Designing an antibody against ribosomal protein uL23

How does an antibody grip a surface that mixes greasy side chains, charges of both signs and exposed backbone? It needs nonpolar cover, countercharges and hydrogen-bond partners, all close together. That is the problem posed by this site on large ribosomal subunit protein uL23 from Picrophilus torridus.

Here is the target: MDYIISPIVTEKTTLMMEKENKITFLVNRKATKEAIKNEVEARFNVKVAKVNMMIAKNGKKAIVTLAKDFSAEEVGGRMGIF

And here is the starting antibody Fv: VH: QVQLQESGPGLVKPSETLSLTCAVSGYSNYIDYSWGWIRQPPGKGLEWIGSINELGRTKYNPSLKSRVTISVDTSKNQFSLKLSSVTAADTAVYYCAGLDLLYPSFVNWGQGTLVTVSS VL: QSVLTQPPSVSAAPGQKVTISCSGSSSSTGYNFVSWYQQLPGTAPKRLIYDNGKRDSGIPDRFSGSKSGTSATLGITGLQTGDEADYYCGTVESYNLFVFGGGTKLEIK

Nobody has measured binding here; every structure and outcome is a computed prediction. Numbering runs sequentially along each chain. Antibody residues are marked heavy-chain or light-chain, and the others belong to the target. Each mutant is compared with the parent sequence, the best design so far, and its mutations are kept only if it wins.

1. Against the parent sequence, the mutant with heavy-chain D32S and N53A loses on predicted affinity. Heavy-chain Ser32 trades the aspartate's hydrogen bond to the target's Val9 backbone for bonds to Ser6 and Pro7. The alanine cannot keep the asparagine's bond to the Ile81 backbone, which may be the costlier change.

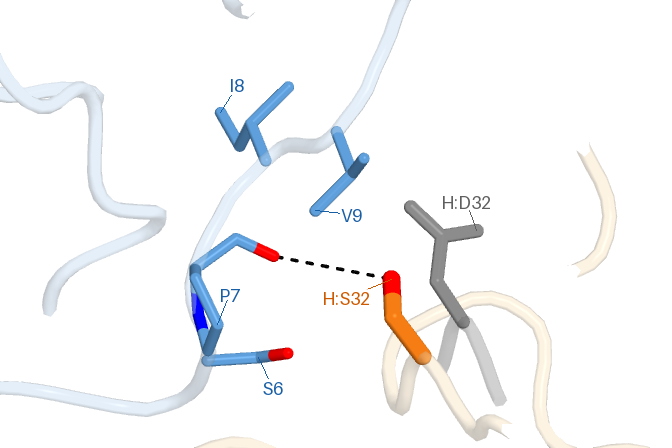
Heavy-chain D32S beside target Ser6 to Val9, with the old side chain gray, the new one orange and the target's residues blue. Throughout, dashed lines are the polar contacts of just the one model drawn; the text follows the consensus of the predictions, so the two can differ.

2. For heavy-chain D32S with light-chain N32G, the computed verdict is an improved binder. The serine again bonds to Ser6 and Pro7, while the glycine gives up only a glancing contact with Arg78. Since the previous mutant shares D32S, the partner mutations presumably explain the difference. Both mutations carry forward.

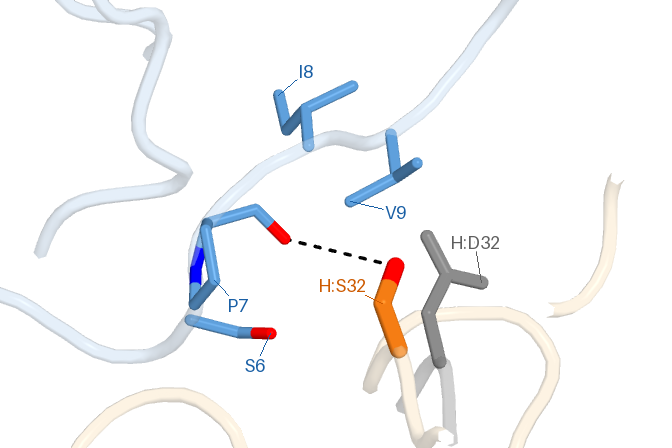
Heavy-chain D32S with target Ser6, Pro7, Ile8 and Val9.

3. Predicted binding after heavy-chain N53Y and L55Y is reduced. Heavy-chain Tyr53 bonds to the backbone of Gly80 instead of Ile81, and heavy-chain Tyr55 covers Val9 to Glu11 just as leucine does. Heavy-chain Ser32 loses its bonds, so the bulky rings may disturb the fit nearby.

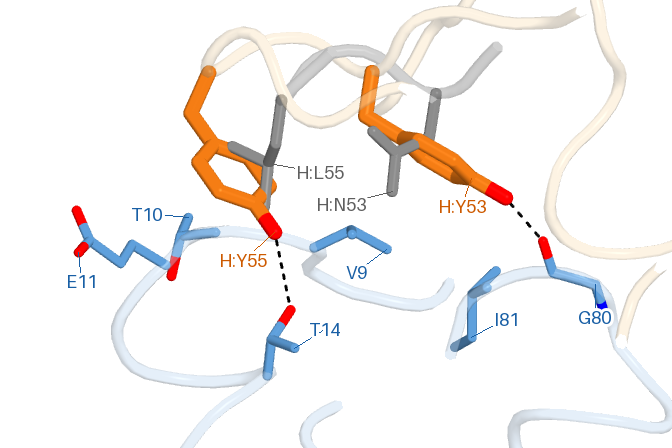
Heavy-chain N53Y and L55Y with target Val9 to Glu11, Gly80 and Ile81.

4. The thing to know about heavy-chain L102F with light-chain N96L is that it weakens the modelled interaction. The phenylalanine reaches beyond Ile4 to Phe25, Phe44 and Met79, and the new leucine touches Phe82 as well as Gly77. But heavy-chain Asn53 loses its bond to Ile81. More hydrophobic contact evidently need not mean a better fit.

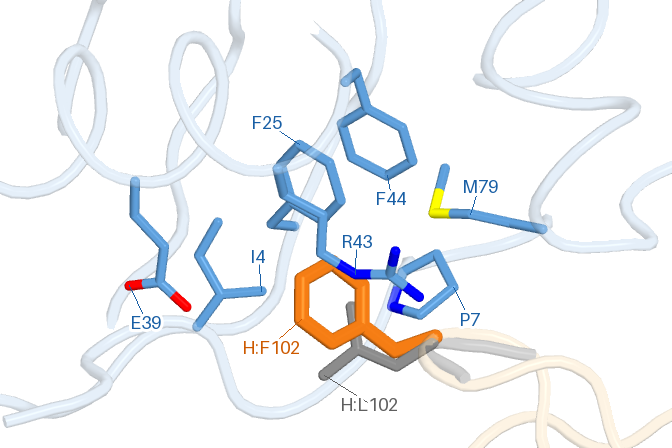
Heavy-chain L102F among target Ile4, Phe25, Arg43, Phe44 and Met79.

5. Heavy-chain L99D with light-chain Y31G loses heavily to the parent sequence on predicted affinity. Glycine removes the ring that lies against Arg78. The aspartate, like the leucine, only grazes Gly80, so it may bring a charge into the interface without a partner. Either could hurt.

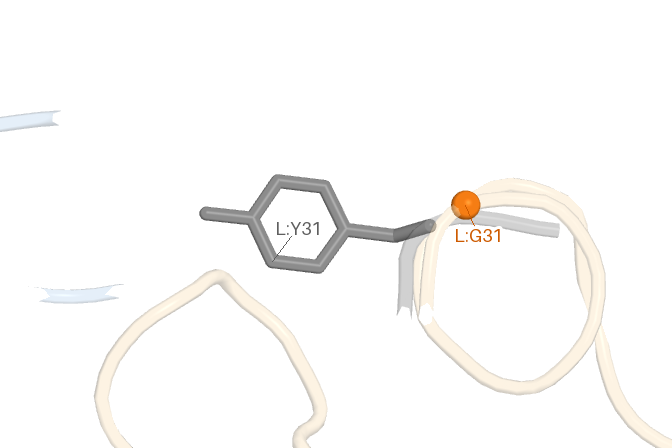
Light-chain Y31G, with the old binder laid onto the new pose and no target residue close enough to draw.

6. For heavy-chain L99Y with light-chain V92I, the prediction is an improved binder. Both old side chains scarcely reach the target. Now the tyrosine rests against Met79 and Gly80 and hydrogen-bonds to the Met79 backbone, while the isoleucine also meets Gly80. Glycine leaves its backbone accessible, which plausibly suits larger partners. Heavy-chain Ser32 shifts its bonding to Val9, and both mutations are kept.

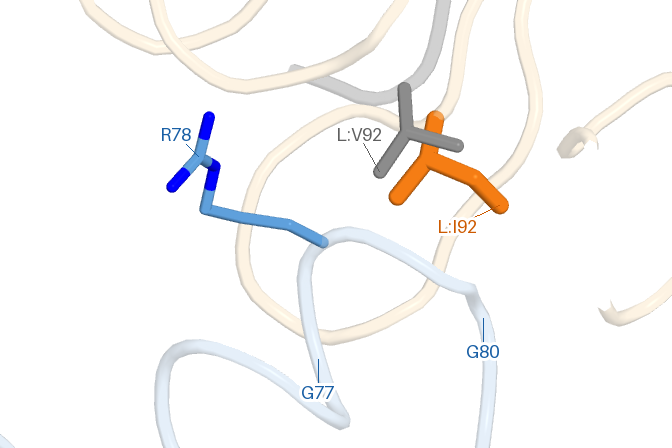
Light-chain V92I with target Gly77, Arg78 and Gly80.

7. After heavy-chain N53A and Y99L, computed binding is sharply reduced. The alanine forfeits the asparagine's packing and hydrogen bond, now made with Phe82, and the returning leucine gives up the bond to Met79. Together they probably loosen the hold on the target's C-terminal tail.

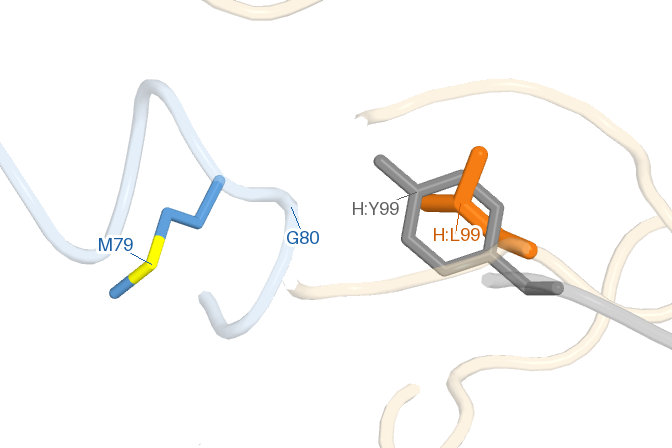
Heavy-chain Y99L with target Met79 and Gly80.

8. Heavy-chain L102F with light-chain Y31N greatly weakens the predicted interaction. Phenylalanine again spreads from Ile4 toward Phe25, Phe44 and Met79. The asparagine keeps a main-chain bond to Arg78 but lacks the tyrosine's packing against Gly77 and Arg78, a loss that the added contacts apparently cannot repay.

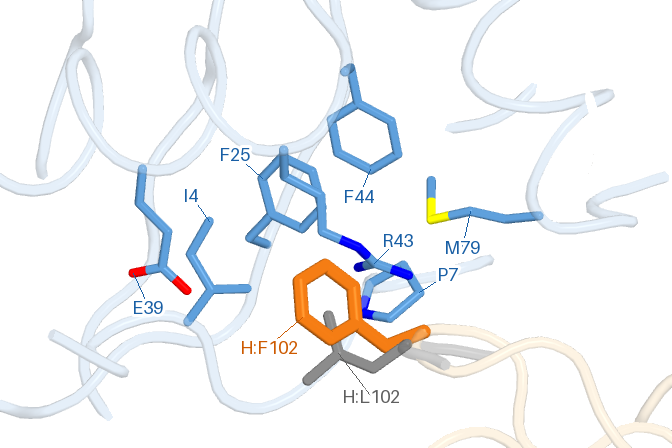
Heavy-chain L102F among target Ile4, Pro7, Phe25, Phe44 and Met79.

9. Against the parent sequence, heavy-chain R57H with light-chain Y31E loses badly on modelled affinity. Histidine drops the arginine's salt bridge to Glu11 and its contact with Phe82. Glutamate might seem a natural partner for Arg78, yet it hardly reaches it, suggesting that a ring serves better here than a countercharge.

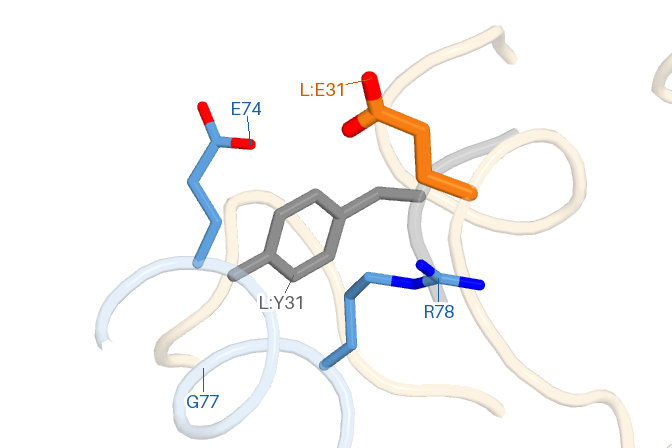
Light-chain Y31E with target Glu74, Gly77 and Arg78.

10. For heavy-chain L102H with light-chain F33Y, the computed verdict is a severely impaired binder. Histidine still touches Ile4 and adds Ser6, while the tyrosine exchanges packing against Phe44 and Arg78 for a bond to the Arg43 backbone. Both put polar groups near greasy surface, where shedding water may be costly.

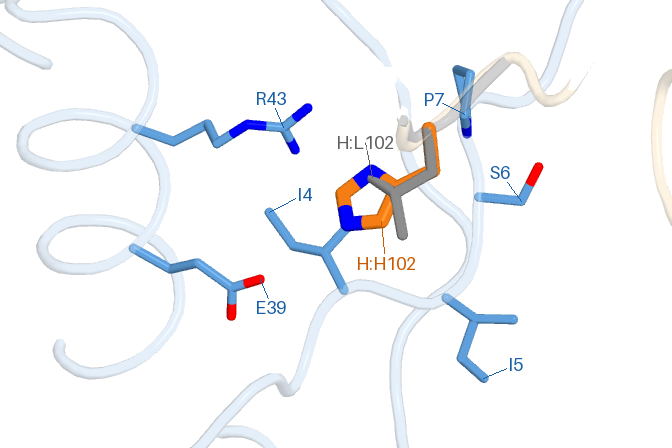
Heavy-chain L102H with target Ile4 to Pro7, Glu39 and Arg43.

11. Predicted binding after light-chain G32N and Y95K is improved. The restored asparagine only brushes Arg78, and neither tyrosine nor lysine holds a steady contact, so any explanation is indirect. Heavy-chain Arg57 switches its salt bridge from Glu11 to Glu18, and light-chain Tyr31 gains a hydrogen bond to Glu74. Both mutations carry forward.

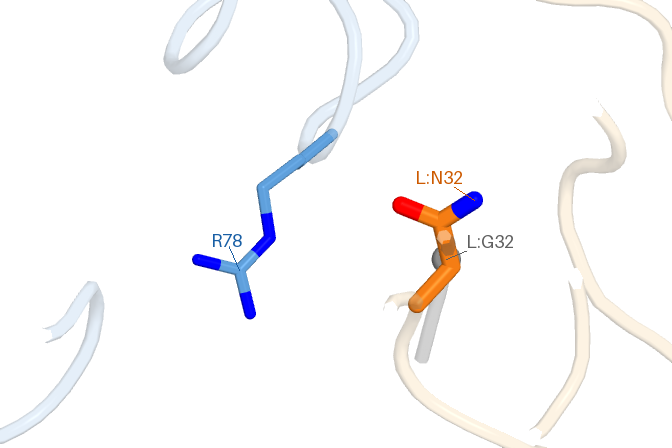
Light-chain G32N beside target Arg78.

12. The thing to know about heavy-chain E54M with light-chain S28N is that it greatly weakens the computed interaction. Neither position steadily contacts the target, before or after. Elsewhere, heavy-chain Tyr99 loses its bond to Met79 and heavy-chain Leu102 its bond to Arg43, though the contacts do not tell us why.

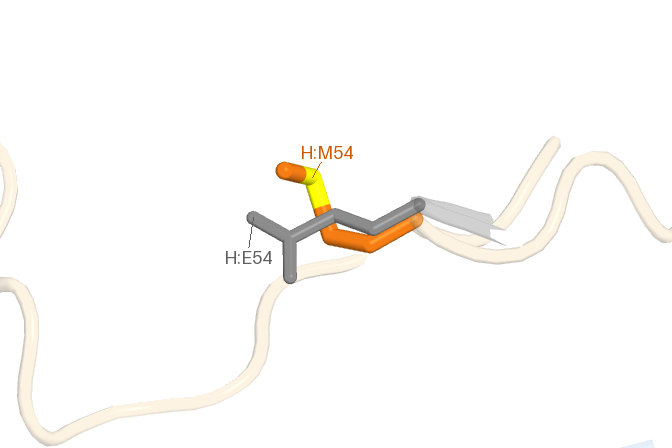
Heavy-chain E54M, with no target residue near enough to draw.

13. Heavy-chain N53A with light-chain T29V falls far behind the parent sequence on predicted affinity. The alanine loses the asparagine's contact with Phe82, and heavy-chain Ser51 lets go of that residue too. The light-chain position has no steady contact either way, making the alanine the likelier cause.

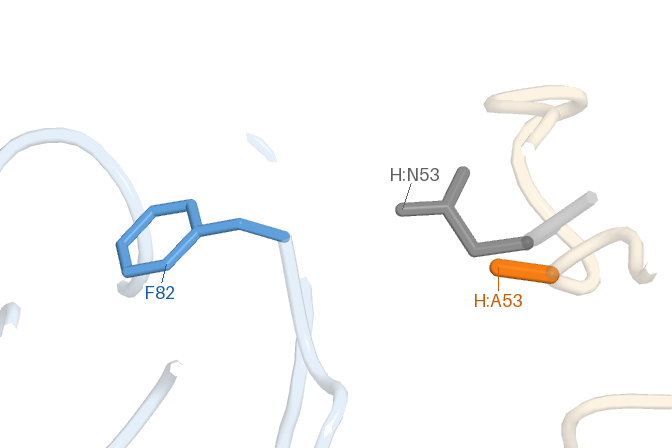
Heavy-chain N53A with target Phe82.

14. For heavy-chain N53A with light-chain N96G, the prediction is a badly impaired binder. The asparagines touch Phe82 and Gly77 respectively, and their small replacements hold neither. Light-chain Tyr31 also leaves Glu74, so both chains seem to lose purchase.

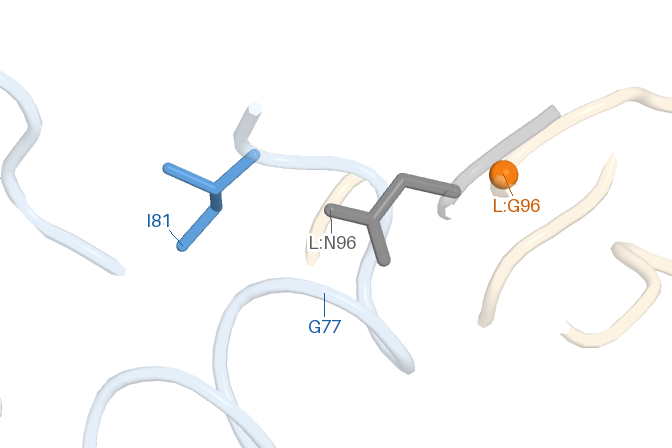
Light-chain N96G with target Gly77 and Ile81.

15. Modelled binding after heavy-chain N53A and E54M is greatly reduced. Alanine again gives up Phe82, and methionine merely skims Val9. Heavy-chain Tyr99 loses its Met79 bond and Gly80 contact, suggesting a disturbance along the target's tail.

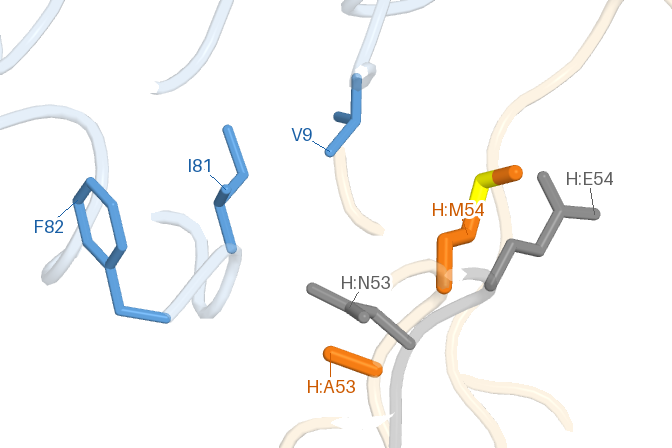
Heavy-chain N53A and E54M with target Val9, Ile81 and Phe82.

16. Heavy-chain E54M with light-chain N96G weakens the predicted interaction. Methionine finds no steady partner, and glycine loses the contact with Gly77. Light-chain Tyr31 loses its bonds to Glu74 and Arg78, and new contacts from light-chain Asn32 to Arg78 apparently fail to compensate.

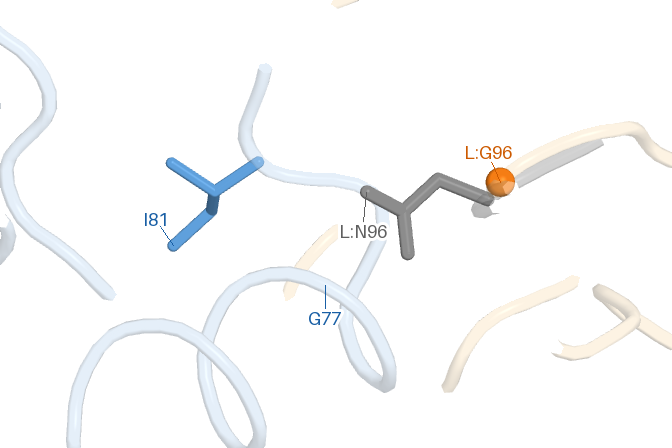
Light-chain N96G shown with target Gly77 and Ile81.

17. Against the parent sequence, heavy-chain N53S with light-chain Y31W loses heavily on computed affinity. Serine gives up the packing against Phe82. Tryptophan keeps Arg78 but leaves Glu74 for Phe44 and Asn45, so an aromatic ring alone may not substitute for tyrosine.

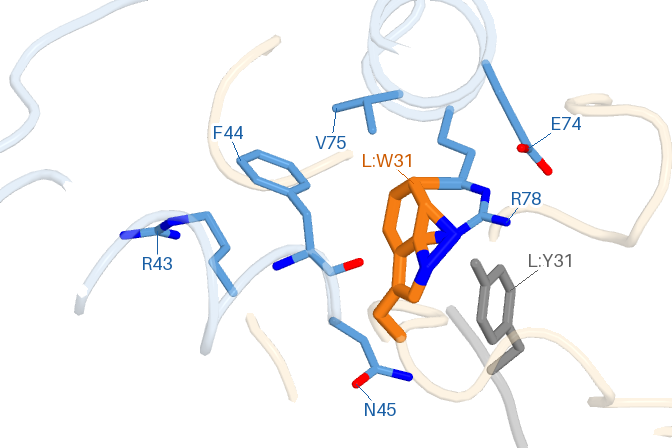
Light-chain Y31W near target Phe44, Asn45, Glu74 and Arg78, with the old binder laid onto the new pose.

The best design is therefore mutant 11, predicted to bind far better than the start, with a confidently modelled interface. It carries heavy-chain D32S and L99Y and light-chain V92I and Y95K, with light-chain Asn32 restored.

Here is its sequence: VH: QVQLQESGPGLVKPSETLSLTCAVSGYSNYISYSWGWIRQPPGKGLEWIGSINELGRTKYNPSLKSRVTISVDTSKNQFSLKLSSVTAADTAVYYCAGYDLLYPSFVNWGQGTLVTVSS VL: QSVLTQPPSVSAAPGQKVTISCSGSSSSTGYNFVSWYQQLPGTAPKRLIYDNGKRDSGIPDRFSGSKSGTSATLGITGLQTGDEADYYCGTIESKNLFVFGGGTKLEIK

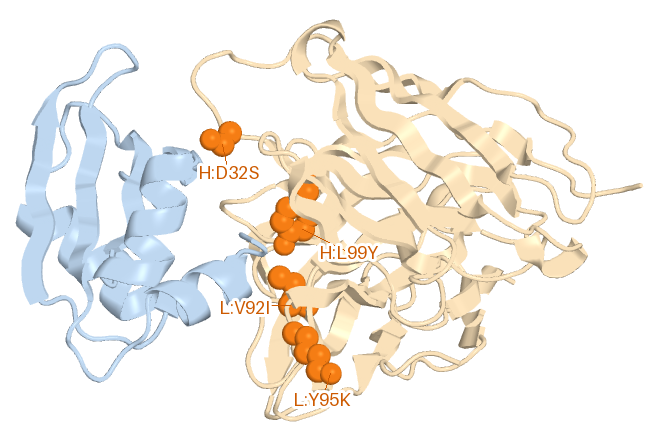
The final complex, with the target pale blue, the binder pale orange and side chains that differ from the start as orange spheres.

So what does this target want? The mutations come in pairs, so lessons about single positions are inferences. The predictions favor a close grip on the target's tail: tyrosine at heavy-chain 99 bonding to the Met79 backbone, accompanied by isoleucine at light-chain 92, and compact, polar asparagines at heavy-chain 53 and light-chain 96 beside Phe82 and Gly77. They favor light-chain Tyr31 across Glu74 and Arg78, and the long, positive heavy-chain Arg57 near the target's glutamates. Along the target's N-terminal stretch, they favor small, polar heavy-chain Ser32 at Val9 and aliphatic heavy-chain Leu102 against Ile4 and Pro7, while nonpolar light-chain Phe33 covers nearby Phe44.

They disfavor replacing those tyrosines and asparagines, putting a ring at heavy-chain 102, adding polarity at the greasy contacts, and placing methionine at heavy-chain 54, even though that position barely meets the target.